# Mutating an antibody Fv against ADP-ribosylation factor-like protein 3

Our target was ADP-ribosylation factor-like protein 3: MGLLSILRKLKSAPDQEVRILLLGLDNAGKTTLLKQLASEDISHITPTQGFNIKSVQSQGFKLNVWDIGGQRKIRPYWRNYFENTDILIYVIDSADRKRFEETGQELAELLEEEKLSCVPVLIFANKQDLLTAAPASEIAEGLNLHTIRDRFWQIQSCSALTGEGVQDGMNWVCKNVSAKKK

We started from this Fv, numbered sequentially along each chain: VH: EVQLVESGGGLVQPGGSLRLSCVASGLTISNYAMSWVRQAPGKGLEWVSAILPNGGYTYYSDSVKGRFTISRDSSMNTLYLQMDSLRVEDTAVYFCARALYDDSVVSPQSAFLLAYWGQGTLVTVSS VL: QSVVTQPPSVSAAPGQKVTISCSGGSFSRRFGFVSWYQQLPGTAPKLLIYDDDDRPSGIPDRFSGSKSGTSATLDITGLQTGDEADYYCGTVDLKENSLVFGGGTKLTVL

Here is the predicted structure of the unmutated complex.
């Protein structure tokens, strides 16, 4: 059961799809999370030519997924996927403290993108099933999330493996899509 | 059972200092955002200060910035409000309050969803 | 920092419905979702509603919140004499990282 199916119930939108980015470093758990978010729609995954981008399209939403970081030469191609984004979901491996500075840098650069201006961001502090996982509050402090003042944001502890915390994150997504009026 | 018990209120002259304490039971105080909220006699609620989980950021209302300091002592499970340069308009009942969510959920809003409150301690700044 | 406005008082008979409004802070991206607090006489406030329309555990569904583009409202149905209290809305000023309360509404049950 795909958790993003809740977005099909948002009739306040004039039958327009909700456009979602699912980003994070490699090995953050995005593939496992994708199964939780779009499990019945996974048969519609279409690889994007020449890029490490996965697209899932269904009634009511479009989801684009890729590993962030690496070569800066390919970032201009990402901007086409930023257009008209309704929600940014950013995934962090909470147990991989060695990469917290790297993932914080990448998130900060994403939030500076003009095409993502004011887009609400949900951060999943993933892999909370691991004993060494940092709590969401520690990650928020280490990444200076409290300096974000130009958009709605939330960091949510979760385990994509067990499903814990993922529904709570999607409830936040639903609230922030509904609150976004045009 | 969650309990928050404020103490340290009393009568103090303008320009004086006072430290409020809020002892928590049934919870680990460092896992939650904590706030001080005050209510002058016969008046409405005014948020004063907040401290985020695990010794994180602190926030202050403009009316108390530079005069008040929020802190906590995890070993004593106690929240503090150090009040310096007190003014007559600081006269109020001061409540300690705990946010709804623990440190598994953090947002600019989550710290200010004040789900549990103490019964307050009266501070009177008399001239 | 913006002013959040509530009517100073409302009244209704037992069993009736009352609506308390909250305006001024809910119109823009600067402010977060609305919360509602009940303060019974001589007691500390109690969280009734958060995130515009969610109820904490233990709050009966005769208390409900909603928000339109111009204001937020708290509806209380099946009014009881024990509901006589002061009611405050709250919202977060996201630019200032501060909680802003409305001035409060005194509910009288006649």
């Amino acid at each position: 059961m795909g958790l993003l199916s809740i977005l099909r119930k948002l009739k306040s939108a004039p039958d327009q799809e909700v456009r979602i980015l699912l980003l994070g470093l490699d090995n953050a758990g995005k593939t496992t999370l994708l199964k939780q978010l779009a499990s019945e729609d996974i048969s519609h995954i279409t690889p994007t030519q020449g890029f490490n981008i996965k697209s899932v399209q269904s009634q009511g939403f479009k989801l684009n997924v890729w590993d962030i970081g690496g070569q800066r030469k390919i970032r201009p191609y990402w901007r086409n996927y930023f257009e008209n984004t309704d929600i940014l979901i950013y995934v962090i491996d909470s147990a991989d403290r060695k990469r917290f500075e790297e993932t914080g840098q990448e998130l900060a650069e994403l939030l500076e993108e003009e095409k993502l201006s004011c887009v609400p961001v949900l951060i999943f502090a993933n892999k909370q099933d691991l004993l060494t996982a940092a709590p969401a509050s520690e990650i928020a402090e280490g990444l200076n999330l409290h300096t974000i003042r130009d958009r709605f944001w939330q960091i949510q502890s979760c385990s994509a493996l067990t499903g814990e915390g993922v529904q709570d994150g999607m409830n936040w997504v639903c609230k922030n899509v509904s609150a976004k009026k045009k | 059972e969650v309990q928050l018990v404020e103490s340290g209120g009393g009568l103090v002259q303008p320009g004086g200092s006072l430290r409020l304490s809020c002892v928590a039971s049934g919870l680990t105080i460092s896992n939650y955002a904590m706030s001080w909220v005050r209510q002058a006699p016969g008046k409405g609620l005014e948020w004063v200060s907040a401290i985020l989980p695990n010794g994180g950021y602190t926030y202050y209302s403009d009316s108390v910035k530079g005069r008040f300091t929020i802190s906590r002592d995890s070993s004593m499970n106690t929240l503090y409000l150090q009040m310096d340069s007190l003014r007559v308009e600081d006269t109020a009942v001061y409540f300690c309050a705990r946010a709804l969510y623990d440190d598994s959920v953090v947002s600019p809003q989550s710290a200010f969803l004040l789900a549990y409150w103490g019964q307050g301690t009266l501070v009177t700044v008399s001239s | 920092q913006s002013v959040v406005t509530q009517p100073p008082s409302v009244s209704a008979a037992p069993g009736q419905k009352v609506t308390i409004s909250c305006s001024g802070g809910s119109f823009s991206r600067r402010f977060g979702f609305v919360s509602w607090y009940q303060q019974l006489p001589g007691t500390a406030p109690k969280l009734l509603i958060y995130d515009d329309d969610d109820r904490p555990s233990g709050i009966p569904d005769r208390f409900s919140g909603s928000k339109s583009g111009t204001s937020a409202t708290l509806d209380i149905t099946g009014l009881q004499t024990g509901d006589e209290a002061d009611y405050y809305c709250g919202t977060v000023d996201l630019k200032e990282n501060s909680l802003v309360f409305g001035g409060g509404t005194k509910l009288t049950v006649l």

All structures and binding changes here were predicted by computer, not measured at the bench.

## VH S104I

We began in CDR-H3, where VH S104 hydrogen-bonded through its backbone to target S157. S104I was likely a major setback, so the starting design remained our reference. Isoleucine kept those bonds and added packing against S157. The contacts don't explain the drop, though a branched, greasy side chain may suit this polar spot poorly.

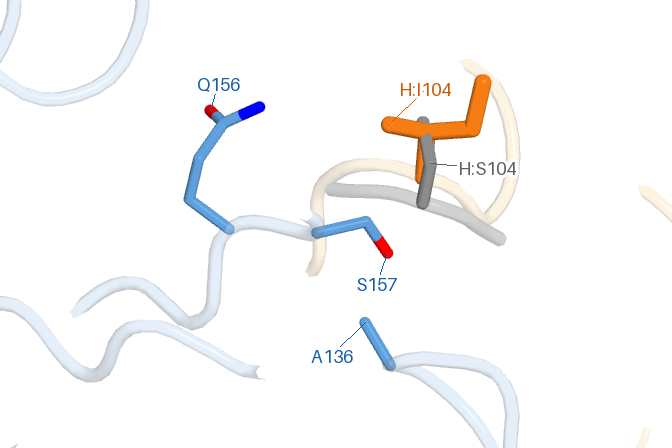
VH S104I near target A136, Q156 and S157, with the old side chain gray, the new one orange and target residues blue. Here and below, any dashes link polar atoms that lie close in one sampled model; the description keeps to bonds found in a majority of the models.

## VL F31Y

In CDR-L1, VL F31 only grazed target F152. Our calculations indicated that F31Y was about neutral toward complex formation, and we kept the reference. Tyrosine found no lasting contact, suggesting that this ring contributed little.

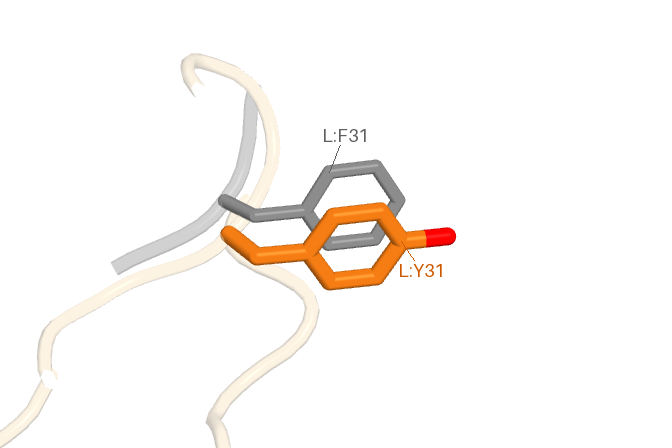
VL F31Y, with no target residue near enough to draw.

## VH G56I

VH G56, in CDR-H2, brushed target E141. For G56I, predicted binding was essentially steady, so the reference stood. Isoleucine made no consistent contact, probably leaving its bulk unused, although neighboring VH N54 now packed against E141.

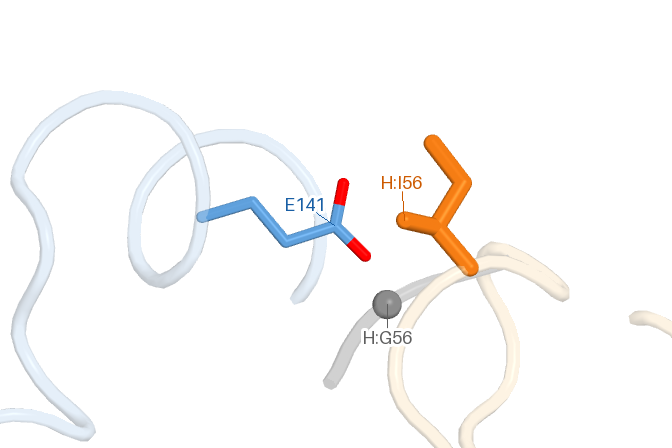
VH G56I beside target E141.

## VH P53A and D103S

This step paired two mutations. VH P53 rested against target S137, while VH D103 made backbone-to-backbone hydrogen bonds with target A136 and S137. The P53A/D103S variant was predicted to bind better and became the reference. Alanine only skimmed S137 and E141, and serine preserved the backbone bonds. Removing a negative charge near target E138 and E141 may have helped, as may freeing CDR-H2 from proline, but we cannot separate the two.

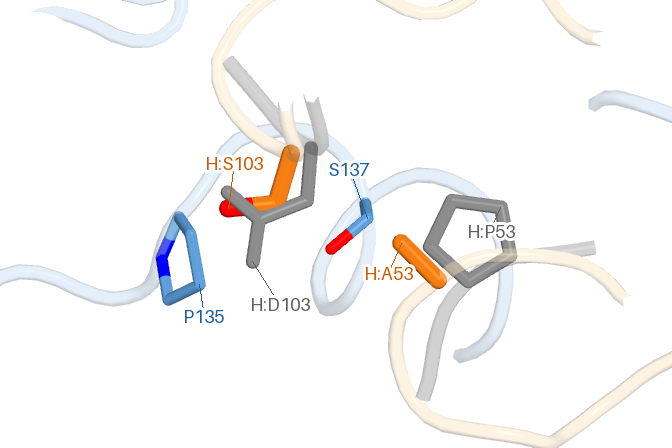
VH P53A and D103S with target P135 and S137.

## VH L52T

VH L52, in CDR-H2, leaned on target H146. L52T was likely an improvement, and we carried it forward. Threonine gave up that packing and hydrogen-bonded to target E141, while VH N54 settled against S137 and E141. A small hydroxyl donor apparently suited this acidic helix better than leucine did.

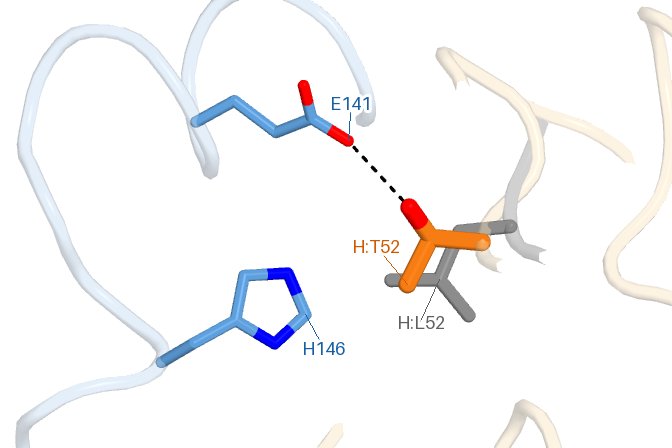
VH L52T with target E141 and H146.

## VH V106I

Back in CDR-H3, VH V106 nestled among target S137, A140, W153 and I155, pairing its backbone with I155. Our calculations indicated that V106I disfavored complex formation, so valine stayed. Isoleucine lost the A140 contact, VH T52 lost its bond to E141, and VH N54 lost its packing. Even one extra carbon seemed enough to unsettle the neighboring loop.

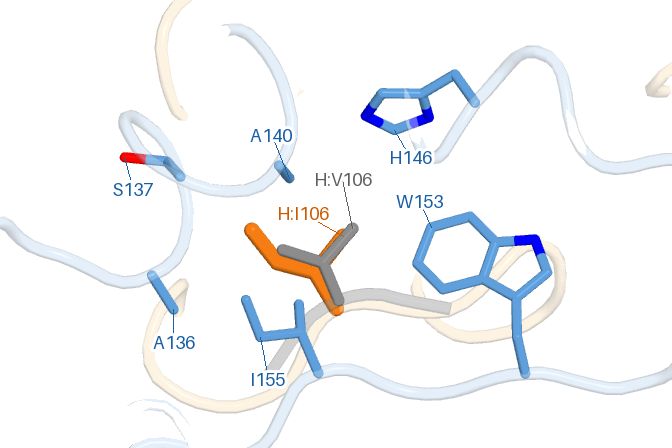
VH V106I among target A136, S137, A140, H146, W153 and I155.

## VH V106W and S107Y

Here we changed that same valine together with VH S107, which lay against target Q154. For V106W with S107Y, predicted binding was far lower, and we kept neither. The complex could not be placed reliably, so we had no contacts to read. Crowding against the target's strand is plausible, but neither mutation can be singled out.

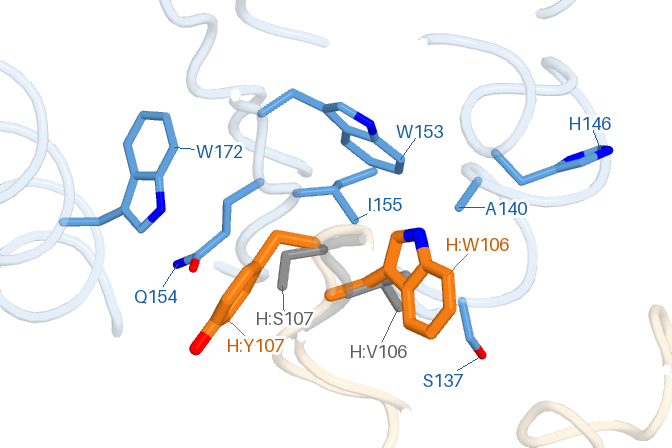
VH V106W and S107Y near target S137, A140, H146, W153, Q154, I155 and W172.

## VH V106W and VL K95W

Next, V106W was paired with a mutation at VL K95 in CDR-L3, whose backbone hydrogen-bonded to target R149. This variant was modelled to bind much worse, leaving the reference unchanged. VH W106 retained the backbone pairing and touched A140 and W153, but no longer packed against S137 or I155. VL W95 scarcely reached R149. VH Y57 gained a bond to target H146, while VH N54 lost its S137 packing. Either tryptophan could have been a poor fit.

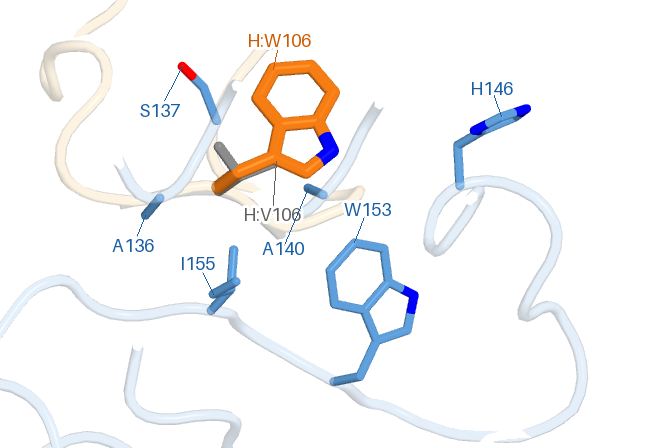
VH V106W among target A136, S137, A140, H146, W153 and I155.

## VL F33R and N97Y

VL F33, in CDR-L1, lay against target K175, and VL N97, in CDR-L3, hardly met target R149. Together, F33R and N97Y were likely a wash, and neither was retained. Arginine kept the K175 packing and hydrogen-bonded to target N176. Tyrosine bonded to the backbone of target H146 and packed against H146 and R149. VL L94, however, lost target F152, so gains and losses may have cancelled.

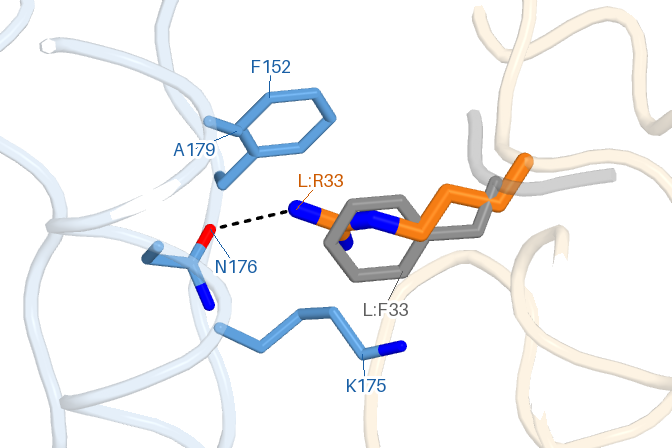
VL F33R with target F152, K175, N176 and A179.

## VH N54D

VH N54 hydrogen-bonded to target S137 and packed against S137 and E141. Our calculations indicated that N54D disfavored complex formation, so we kept asparagine. Aspartate lost those contacts and put a negative charge beside E141, and the bond from VH T52 disappeared too. Repulsion is the natural reading, since the shape hardly changed.

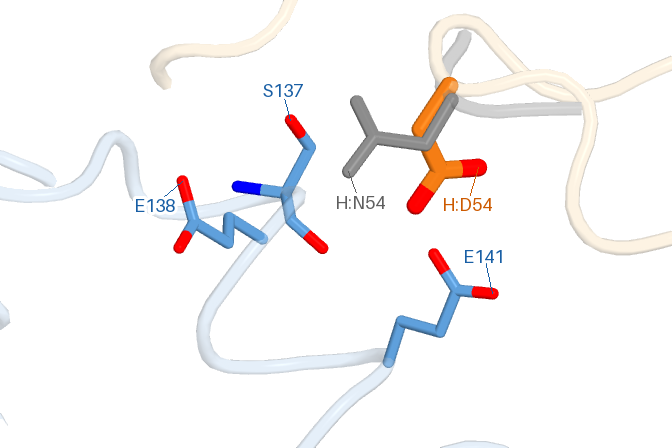
VH N54D facing target S137, E138 and E141.

## VH V106Y

We returned to VH V106, seated between the target's A140 helix and W153 strand. For V106Y, expected binding was lower, and the reference held. Tyrosine kept the backbone pairing with I155 but lost the packing there, while VH N54 traded its S137 packing for a bond to that residue's backbone. As with isoleucine, the side chain was probably too large for the site.

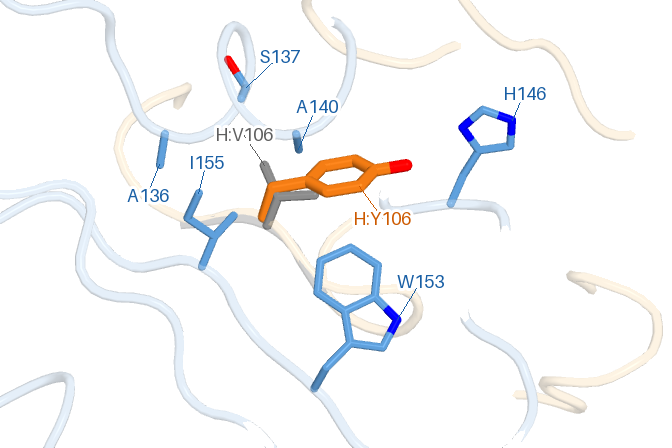
VH V106Y among target A136, S137, A140, H146, W153 and I155.

## VL D54E

In CDR-L2, VL D54 formed a salt bridge with target K175. The D54E variant was predicted to bind about the same, so aspartate stayed. Glutamate preserved the bridge and added packing against the lysine. Side-chain length seemed to matter little with the charge intact.

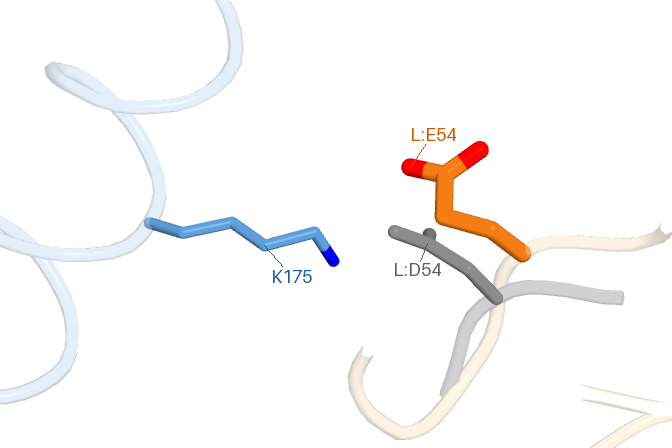
VL D54E with target K175.

## VH Y59K

VH Y59, in CDR-H2, hydrogen-bonded to target H146. Y59K was likely a setback and went no further. Lysine held no stable contact, and both VH T52 and N54 lost their hydrogen bonds to the target. The rigid tyrosine may have helped position the whole loop.

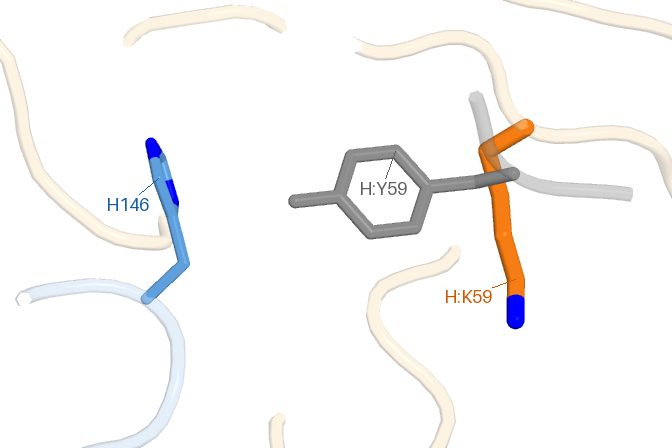
VH Y59K near target H146.

## VH P108N

VH P108, in CDR-H3, sat against target W153. Our calculations indicated that P108N favored complex formation, and it became the reference. Asparagine kept the packing, hydrogen-bonded to the backbones of target R151 and W153, and paired its own backbone with W153. Proline has no backbone NH to donate, so replacing it with a polar residue probably satisfied more of this exposed strand edge.

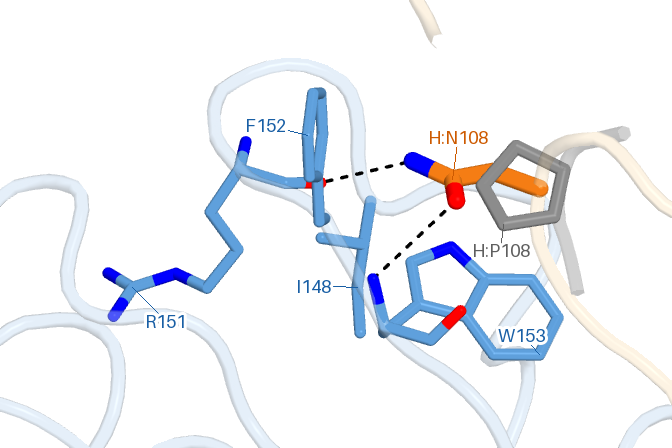
VH P108N with target I148, R151, F152 and W153.

## VL G32H

VL G32, in CDR-L1, made glancing contact with target F152. For G32H, computed binding was much lower, so glycine remained. Histidine packed against F152, as did VH N108 and Q109, while VL R30 replaced VL F33 against target A179. These contacts don't account for the loss; perhaps the loop needed glycine's backbone freedom.

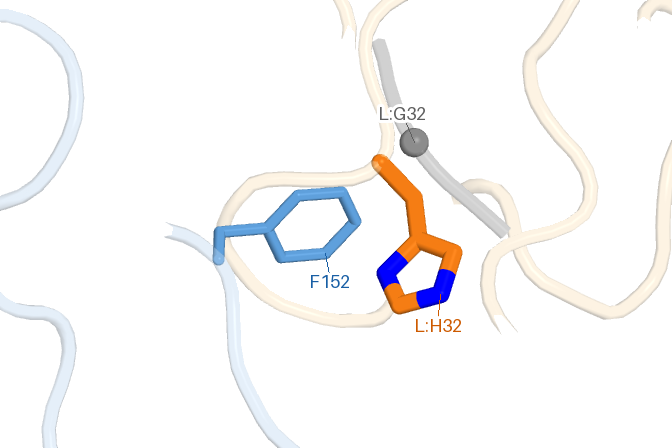
VL G32H beside target F152.

## VH Y57I

VH Y57, in CDR-H2, packed against target E141 and H146 and hydrogen-bonded to target N144. The Y57I variant was predicted to bind comparably, and the reference stood. Isoleucine kept the packing without the hydrogen bond, suggesting that the bond was dispensable.

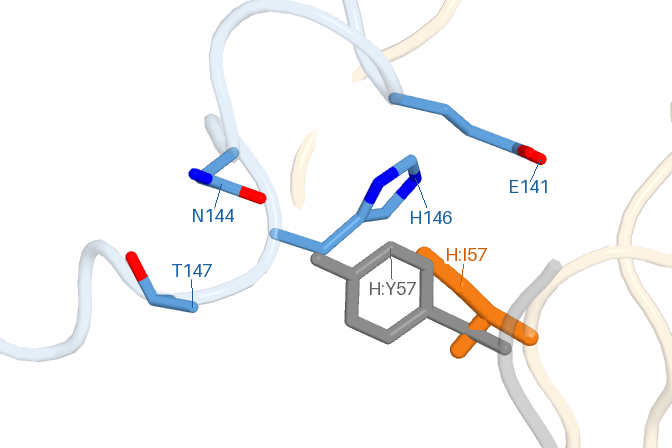
VH Y57I with target E141, N144, H146 and T147.

## The resulting design

Our best design carried VH L52T, P53A, D103S and P108N, with VL unchanged. Its interface was modelled with confidence, and it was predicted to bind far better than the starting Fv.

Here is its sequence: VH: EVQLVESGGGLVQPGGSLRLSCVASGLTISNYAMSWVRQAPGKGLEWVSAITANGGYTYYSDSVKGRFTISRDSSMNTLYLQMDSLRVEDTAVYFCARALYDSSVVSNQSAFLLAYWGQGTLVTVSS VL: QSVVTQPPSVSAAPGQKVTISCSGGSFSRRFGFVSWYQQLPGTAPKLLIYDDDDRPSGIPDRFSGSKSGTSATLDITGLQTGDEADYYCGTVDLKENSLVFGGGTKLTVL

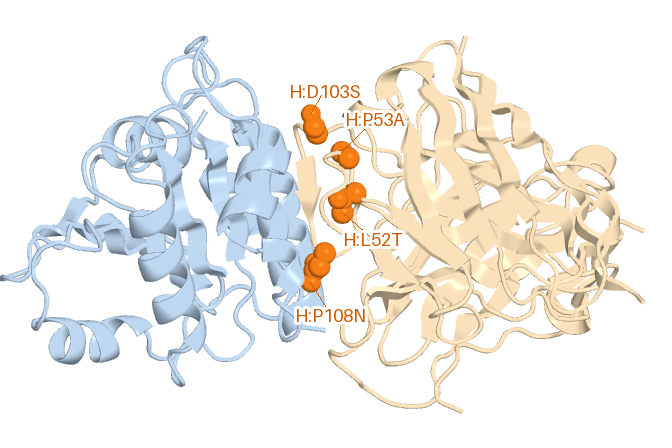
The final complex, with the target pale blue, the binder pale orange and side chains differing from the start as orange spheres.

## What this target wants

So what did the predictions favor? At the center was CDR-H3, bonding along the target backbone from R151 to S157. It did best with serine at VH 104, a compact valine at VH 106 and asparagine at VH 108. Serine at VH 103 was favored together with alanine at VH 53, though never tested alone.

Facing target S137, E141 and H146, the predictions favored neutral hydrogen-bonding side chains: threonine at VH 52, asparagine at VH 54 and tyrosine at VH 59. At VH 57, either tyrosine or isoleucine supplied the packing. Acidic VL 53 and 54 met target K175, with aspartate or glutamate serving at 54, while VL F33 and L94 covered target F152.

The calculations argued against extra bulk at VH 104, VH 106 and VL 32, a negative charge at VH 54, and lysine at VH 59. Added contacts alone were a poor guide: the predicted gains came with modestly sized side chains that matched the target's polar groups.